Client: The target is a bacterial GIY-YIG domain-containing protein, and the binder is a nanobody.
Target sequence: MSWFVYIVECCDETLYCGITCDIARRLNEHNGTLSGGAKYTASRRPVRLVASAEVESRAEAARIEARIKKLPKRKKLNFIASLKQI
Starting nanobody sequence: QVQLVESGGGLVQAGGSLRLSCAASGRTSRFQAMGWFRQAQGKEREFVATILLYVPTTYYTNSVKGRFTISRDDATNTVYLQMNSLKPEDTAIYYCAANRLFMEPGLSEQEFYNYWGQGTQVTVSS

In silico complex, binder last:
């Protein structure tokens, strides 16, 4: 099972960072074509995928997500761009 | 080792069609994006098209939109570029490119792709 860290851009140009094992499903949830999205993105639809990276495990994804969430907007994309590719 | 091998290039008359293939081999399981760039003689390499591998999203440069279609066969790790209504200005070496990271800022920039094929020549005569 593959895990991903991803960033979406909302309609108000704010960024939302999350983790998932299925990016396509998660985007549908955020945009409301499937149930189970997030309150933050539901009020800011549509959202679009602007970055993603596959990571080793769910634990790694959660650790990276936590770091990205603490960063200001301009640094979030730079951080995900710097992730090592295995 | 990761290897990208292009095929399907050749000589075609204006208005004709060609289908390029890019076969990816080696450790390709983490590719997020695969796409095509082209370089005409005397010009810089330019973005043509990219497909995301985990979501149903494609991107095209404006000059090929409506004429070129990028697609992928997951079973064979092959990406295709169907080129219809070819024009002499489409003449170039076409390069397959891939990256294990997707990031939309830079998706059209060659510097963000880490893996490259050796290119296949497409020549469109009038």
């Amino acid at each position: 099972m593959s895990w991903f860290v991803y960033i979406v851009e909302c309609c108000d140009e704010t960024l939302y960072c999350g983790i998932t094992c299925d990016i396509a499903r998660r985007l549908n949830e955020h945009n409301g074509t499937l149930s189970g999205g997030a309150k933050y993105t539901a009020s800011r639809r549509p959202v679009r995928l602007v970055a993603s990276a596959e990571v080793e495990s769910r634990a790694e994804a959660a650790r990276i997500e936590a770091r990205i969430k603490k960063l200001p907007k301009r640094k979030k994309l730079n951080f995900i761009a710097s992730l090592k590719q295995i | 080792q990761v290897q990208l091998v292009e095929s399907g290039g050749g000589l075609v008359q204006a208005g004709g069609s060609l289908r390029l293939s890019c076969a990816a081999s080696g450790r390709t399981s983490r590719f997020q994006a695969m796409g095509w760039f082209r370089q005409a003689q005397g010009k810089e390499r330019e973005f043509v098209a990219t497909i995301l591998l985990y979501v149903p999203t494609t991107y095209y440069t404006n000059s090929v939109k409506g004429r070129f279609t990028i697609s992928r066969d997951d079973a064979t790790n092959t990406v295709y570029l169907q080129m219809n209504s070819l024009k002499p200005e489409d003449t170039a070496i076409y390069y397959c490119a891939a990256n294990r990271l997707f990031m939309e800022p830079g998706l059209s920039e060659q510097e963000f792709y880490n893996y490259w094929g050796q290119g296949t020549q497409v020549t469109v005569s009038s």
Every structure and every binding effect discussed here is computed, not measured; residue numbers simply run in order along each chain. The first mutation is Y to W at position 54, in CDR2. How does it fare?

Consultant: Predicted binding is much weaker, so the starting sequence remains the working design. The binder's Y54 rests against the target's F4. With tryptophan there, the model doesn't settle on a placement, so no new contacts can be read. Tryptophan is also aromatic but bulkier, and the likely problem is its size.

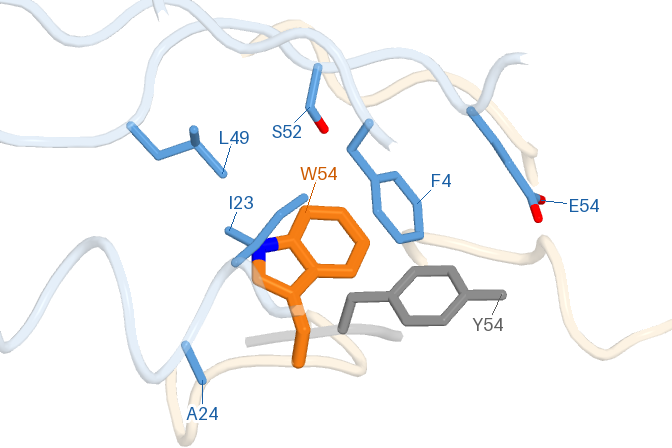
Y54W in close-up, with the old side chain in gray, the new one in orange and target residues, including F4 and I23, in blue. The close-ups each come from a single predicted structure, whose polar contacts are dashed; only those that persist from model to model count as bonds in the text.

Client: Next is S to G at position 29, in CDR1. What does the binder's S29 do, and what happens without its side chain?

Consultant: The mutant has weaker predicted binding, and S29 stays. That serine only grazes the target's E54. Glycine removes the small polar side chain, but the mutant's placement is too uncertain to show what replaces the contact. So slight a touch doesn't explain the loss, and the cause stays open.

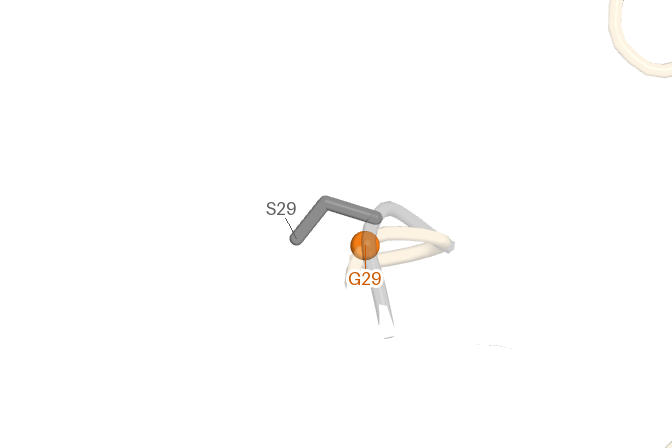
S29G, laid onto the earlier design's pose, where no target residue is close enough to be drawn.

Client: Now CDR3: M to Y at position 103. Can an aromatic residue take over from methionine?

Consultant: Not according to the predictions: binding is modelled as much weaker, and M103 is kept. The methionine lies against the target's L77 and A81, a nonpolar patch on a helix. The tyrosine mutant has no reliable pose. A plausible reason is that tyrosine is too large for this spot, and its hydroxyl adds polarity where the neighbors are greasy.

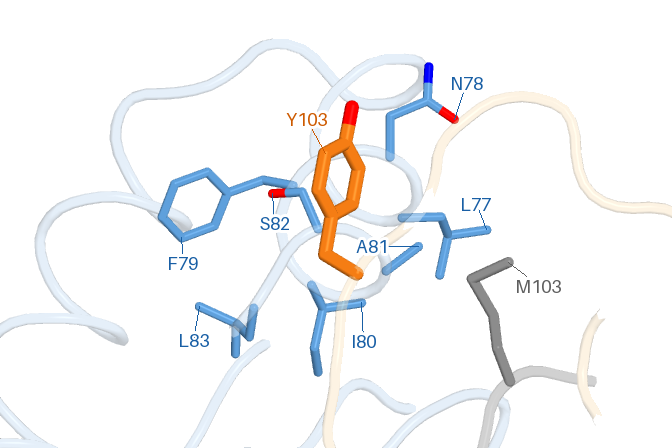
M103Y, laid onto the earlier design's pose, near target residues L77, I80 and A81.

Client: Back at position 54, the mutation is Y to F. Only the hydroxyl goes. Does the binder notice?

Consultant: It does: predicted binding is weaker, and the working design keeps Y54. The tyrosine touches the target's F4, and phenylalanine could in principle do the same, but the model gives no dependable view of the mutant's contacts. Since the ring is retained, the likely loss is the polar group, although no hydrogen bond from Y54 is seen.

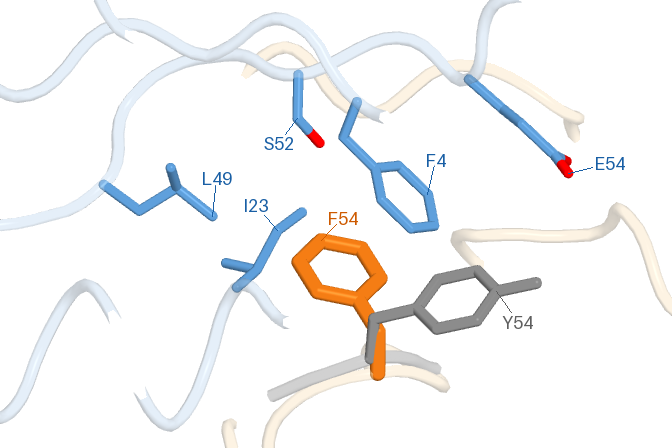
Y54F in close-up, with target residues F4, I23, L49, S52 and E54.

Client: At position 103 the next mutation is M to V, a shorter side chain. What does that do against the helix?

Consultant: Here predicted binding is stronger, and V103 enters the working design. Where methionine meets the target's L77 and A81, valine meets L77, I80 and A81. The binder's L101 gives up its own contact with I80, so the nonpolar surface is partly shared out anew. A compact nonpolar side chain probably suits this patch better than a long, flexible one.

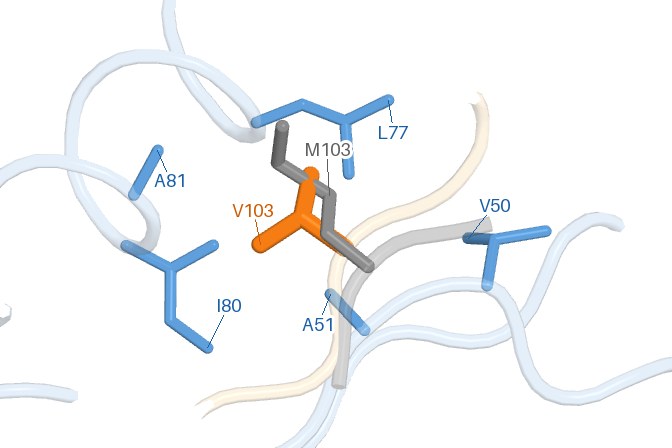
M103V in close-up, with target residues L77, I80 and A81 and nearby V50 and A51.

Client: With V103 carried forward, consider F to T at position 102, also in CDR3. What is that phenylalanine doing?

Consultant: A good deal, it seems, because the threonine mutant has much weaker predicted binding and F102 stays. The phenylalanine covers the target's L49, V50 and A51, and its backbone hydrogen-bonds to the backbone of S52. The threonine mutant can't be placed with confidence. Threonine is small and polar, so it probably can't replace the nonpolar surface of the ring.

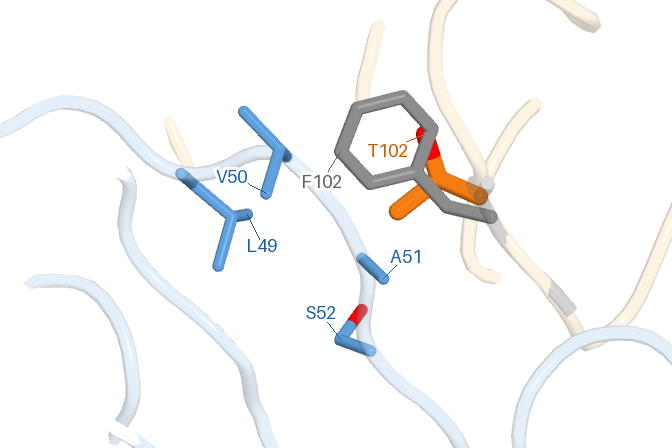
F102T in close-up, with target residues L49, V50, A51 and S52.

Client: Position 103 again, now V to I. That adds a single carbon. Is there room for it?

Consultant: Perhaps not quite. Predicted binding is weaker, and V103 remains. Valine reaches the target's L77, I80 and A81; isoleucine holds on to I80 and A81 but loses L77. Both are nonpolar, so the extra bulk is the likelier cause.

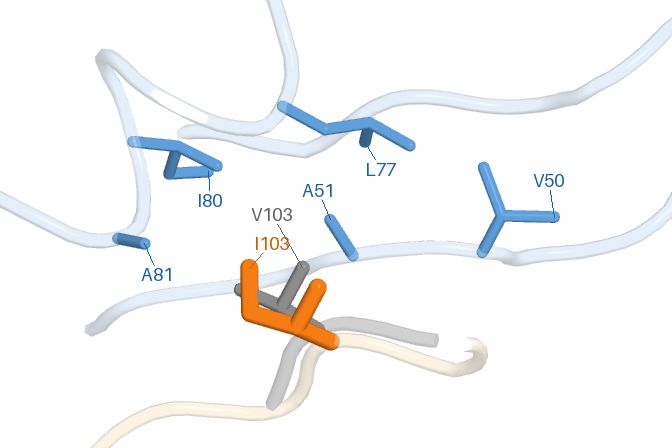
V103I in close-up, with target residues L77, I80 and A81 and nearby V50 and A51.

Client: What about F to A at position 112, near the end of CDR3? Does that residue touch the target at all?

Consultant: Neither the phenylalanine nor the alanine makes a steady contact with it, yet predicted binding is weaker and F112 is kept. The one recorded change is elsewhere: the binder's V103 no longer touches the target's I80. Losing a large nonpolar side chain may disturb the loop from within, but the contacts alone don't establish that.

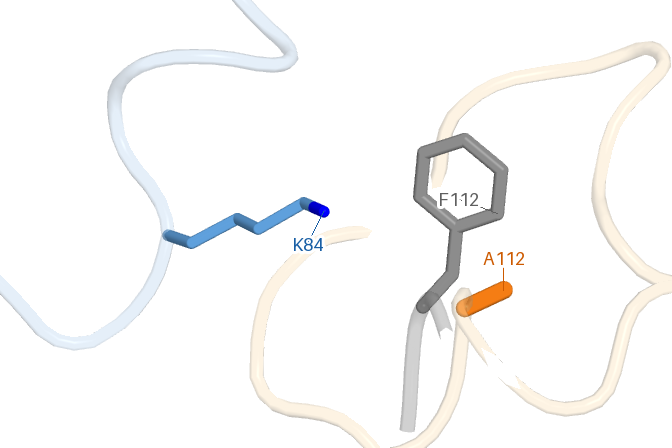
F112A in close-up, with target residue K84.

Client: Then F to Y at position 102. The ring stays and a hydroxyl is added. What changes?

Consultant: Predicted binding is weaker, so F102 stays in place. The contacts alone wouldn't suggest it: tyrosine still covers the target's L49, V50 and A51, keeps the backbone pairing with S52, and gains a hydrogen bond to the backbone of L49. The added polar group may cost more in this largely nonpolar setting than the new bond returns.

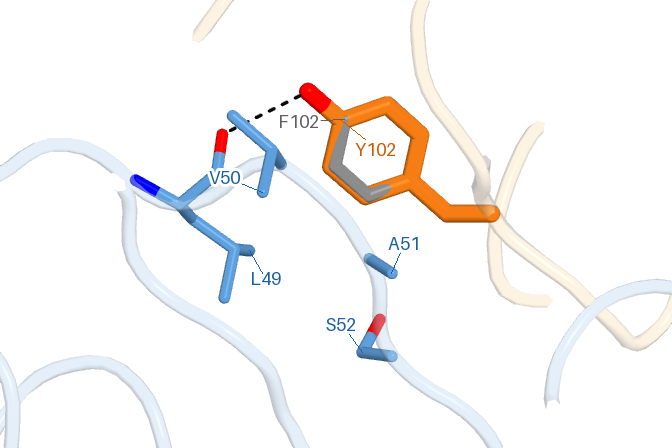
F102Y in close-up, with target residues L49, V50, A51 and S52.

Client: Now R to Q at position 100, at the start of the same CDR3 stretch. What happens when the charge goes?

Consultant: The glutamine mutant shows weaker predicted binding, and R100 is retained. In the starting design this arginine meets the target's Q85 and I86; in the working design at this stage it only brushes A53 and E54. Glutamine has no steady contact, while the binder's L101 picks up I80. Loss of the positive charge is a reasonable explanation, though a tentative one given how light the contact is.

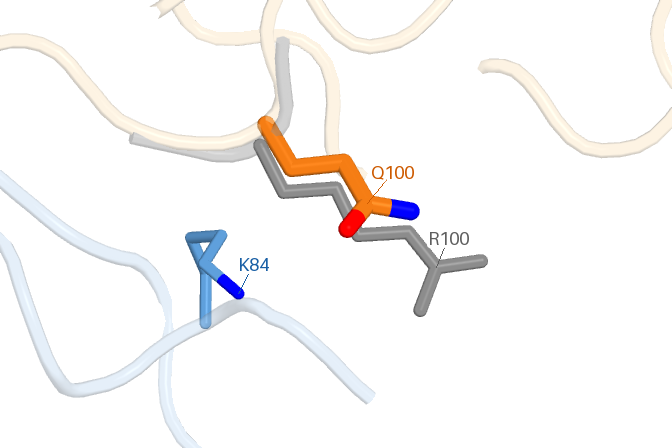
R100Q in close-up, with target residue K84.

Client: At position 102, F to G removes the side chain altogether. How does the design respond?

Consultant: With much weaker predicted binding; the working design is unchanged. F102 supplies the contacts with the target's L49, V50 and A51, and glycine has no side chain to supply them. The mutant's pose is also unreliable, so whether the backbone bond to S52 survives can't be judged. The missing nonpolar bulk is the probable cause.

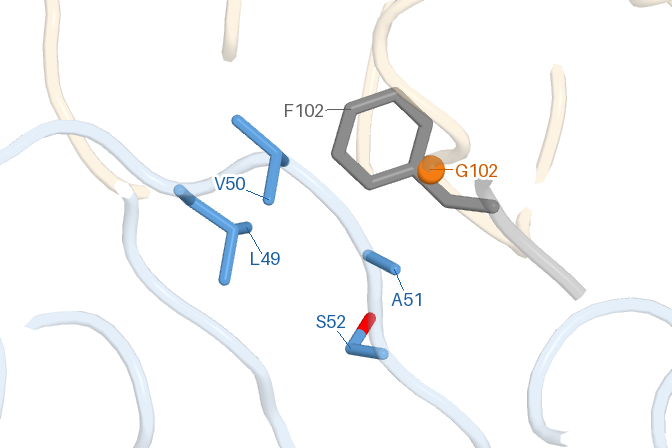
F102G in close-up, with target residues L49, V50, A51 and S52.

Client: And F to P at the same position? Proline is at least nonpolar.

Consultant: That isn't enough in the predictions: binding is much weaker, and F102 holds its place. The contacts at stake are the same, with the target's L49, V50 and A51 beside the ring and S52 paired through the backbone. No trustworthy arrangement emerges for the proline mutant. Proline is smaller and has no aromatic ring, which may leave this surface poorly covered.

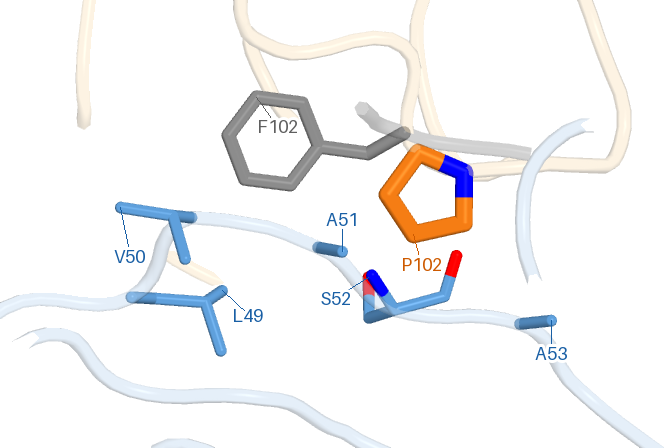
F102P, laid onto the earlier design's pose, near target residues L49, V50, A51, S52 and A53.

Client: Next door, at position 101, the mutation is L to I. The two side chains have the same atoms in a different arrangement. Does it matter?

Consultant: It matters a lot: predicted binding is much stronger, and I101 joins V103 in the working design. Leucine sits against the target's A53 and A81, whereas isoleucine contacts A53, L83 and Q85. Around it, the binder's P105 gains L77 and V103 loses I80. Size and polarity are essentially unchanged, so the difference probably lies in side-chain shape, but the contacts don't fully account for so large a gain.

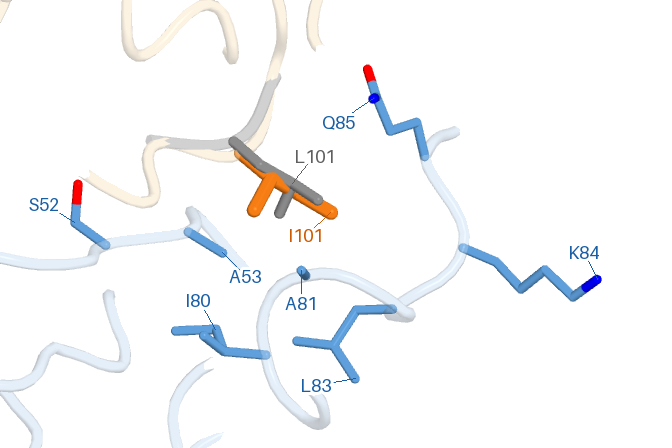
L101I in close-up, with target residues A53, A81, L83 and Q85 among those drawn.

Client: With I101 in place, take R to K at position 100. The charge is kept on a different side chain. What is the effect?

Consultant: Predicted binding is about the same, and R100 stays. The backbone at position 100 keeps its hydrogen bond to the target's Q85, and both side chains lie against Q85. Lysine loses the contact with I86 and the hydrogen bond to that residue's backbone, while the binder's V103 regains I80. Keeping the positive charge may be why so little changes overall.

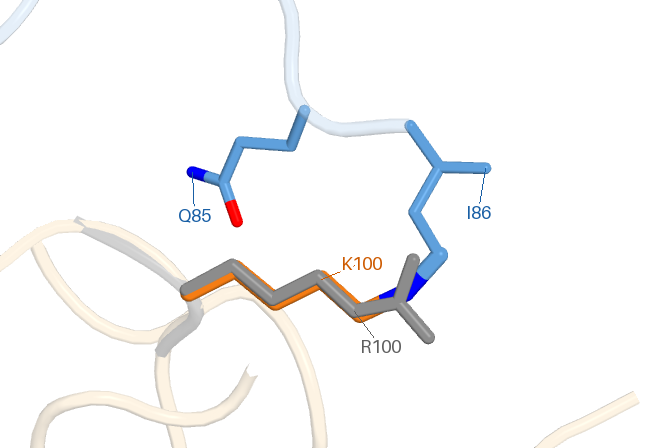
R100K in close-up, with target residues Q85 and I86.

Client: Position 54 once more, with Y to I. Can a nonpolar side chain without a ring do the job?

Consultant: Predicted binding is much weaker, so Y54 remains. Surprisingly, isoleucine touches the same target residues as tyrosine, F4 and I23. The binder's V103 gains I80, but Q32 loses A53. Isoleucine lacks both the aromatic ring and the polar group, and that is the likelier problem than any loss of reach.

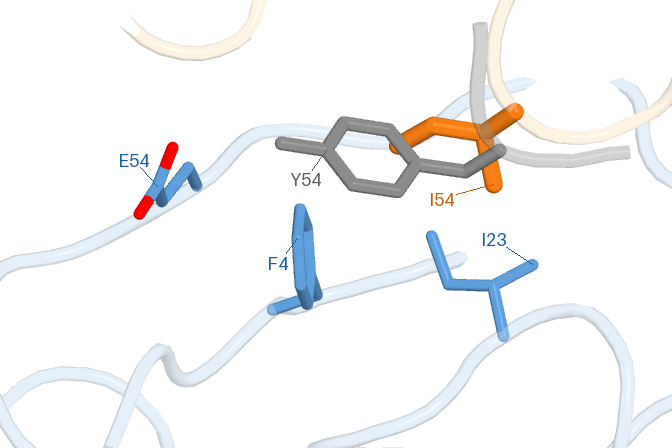
Y54I in close-up, with target residues F4, I23 and E54.

Client: Then E to Q at position 104 in CDR3. The shape is similar, but the charge is gone. What becomes of its partner?

Consultant: The partner, the target's R48, is still engaged, but predicted binding is weaker and E104 is kept. Glutamate forms a salt bridge with R48; glutamine has only a hydrogen bond to it. The backbone bond to V50 persists, while the packing against V50 disappears. Losing the negative charge opposite a positive arginine is the simplest explanation.

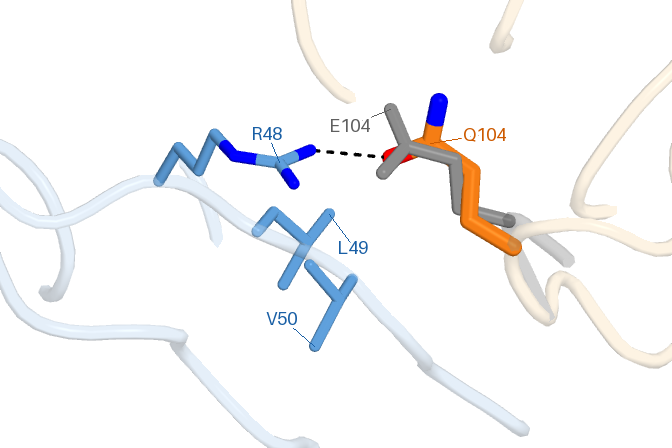
E104Q in close-up, with target residues R48, L49 and V50.

Client: F to Q at position 102 is next, a longer polar side chain. Does length make up for the ring?

Consultant: It doesn't appear to. Predicted binding is much weaker, and F102 stays in the working design. The ring's contacts with the target's L49, V50 and A51 have no readable replacement, because the mutant's position remains unclear. A polar, non-aromatic side chain is probably a poor match for that nonpolar surface.

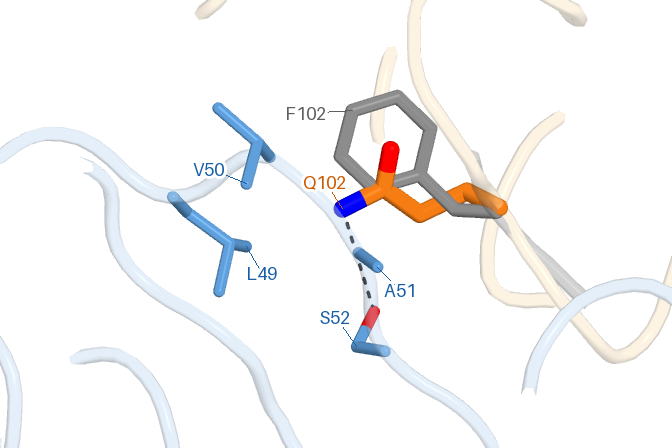
F102Q in close-up, with target residues L49, V50, A51 and S52.

Client: Now Y to H at position 54: a smaller ring, still polar. Where does that leave the contact with F4?

Consultant: It leaves it intact, and predicted binding is stronger, so H54 enters the working design. Histidine touches the target's F4 and I23, just as tyrosine does. The recorded gain is elsewhere, a hydrogen bond between the binder's R100 and the target's Q85. A compact ring with polar character seems to suit this spot, though the direct contacts don't show why it should beat tyrosine.

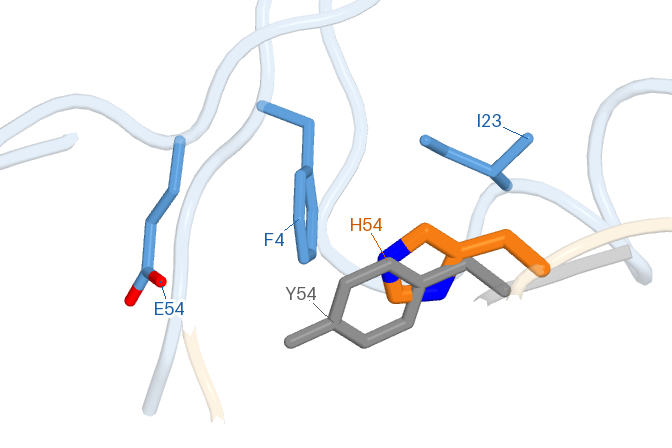
Y54H in close-up, with target residues F4, I23 and E54.

Client: With H54 carried forward, consider Q to F at position 32, in CDR1. Is more nonpolar surface welcome there?

Consultant: The predictions say no: binding is much weaker, and Q32 is retained. Glutamine touches the target's F4, S52 and A53 and hydrogen-bonds to S52. Phenylalanine reaches F4, I23, L49 and S52, but that hydrogen bond and the A53 contact are gone. V55 gains I23, while H54 loses I23, R100 loses its bond to Q85 and V103 loses L77. Swapping a polar side chain for a large nonpolar one probably costs more than its added contacts return.

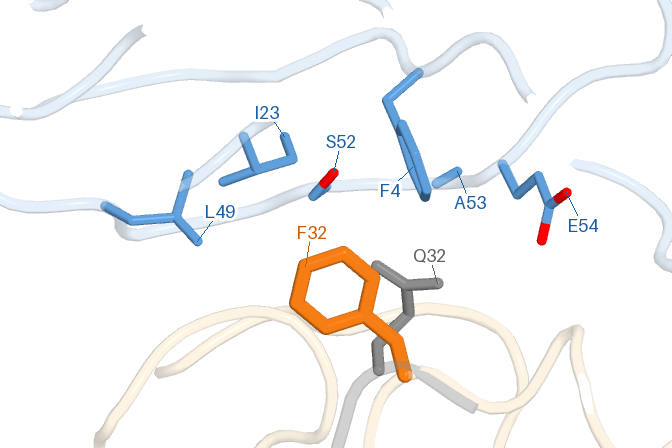
Q32F in close-up, with target residues F4, I23, L49, S52 and A53 among those drawn.

Client: Which sequence stands as the best overall?

Consultant: The one carrying M103V, L101I and Y54H, with much stronger predicted binding than the starting design.
Final nanobody sequence: QVQLVESGGGLVQAGGSLRLSCAASGRTSRFQAMGWFRQAQGKEREFVATILLHVPTTYYTNSVKGRFTISRDDATNTVYLQMNSLKPEDTAIYYCAANRIFVEPGLSEQEFYNYWGQGTQVTVSS

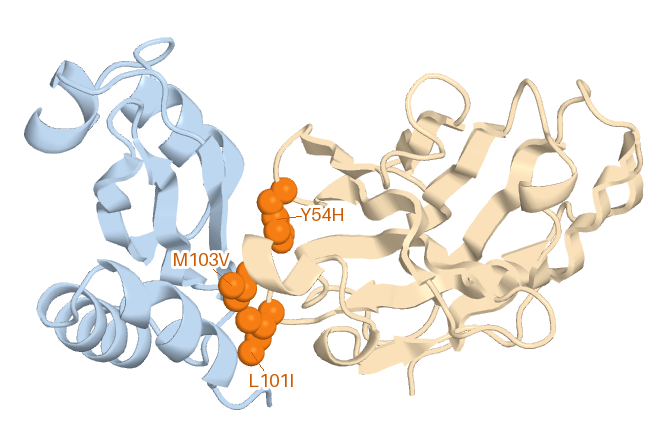
The whole final complex, with the target in pale blue, the binder in pale orange and the side chains that differ from the start as orange spheres.

Client: What, then, does this target want from a binder?

Consultant: The predictions favor a CDR3 that covers the nonpolar surface and places charges at its edges. At the center, position 102 calls for phenylalanine against the target's L49, V50 and A51; small, polar or ringless replacements do badly, and even tyrosine is weaker. Position 103 wants a compact nonpolar side chain facing L77 and A81: valine does better than methionine, isoleucine or tyrosine. At 101, isoleucine is strongly favored over leucine beside A53, L83 and Q85, for reasons only partly visible.

Charge matters on either side. Position 104 should keep a negative charge for the target's R48. Position 100 appears to want a positive one near Q85, with arginine and lysine about equal, although glutamine was judged before I101 was present.

From the other loops, position 54 favors a modest aromatic ring with polar character near F4 and I23: histidine first, then tyrosine, with tryptophan and isoleucine best avoided. Position 32 should stay polar to hold S52; phenylalanine is the only alternative examined. Two cautions remain: S29 and F112 touch the target little or not at all, yet changing either weakens predicted binding, so a lack of contact doesn't make a residue free to change.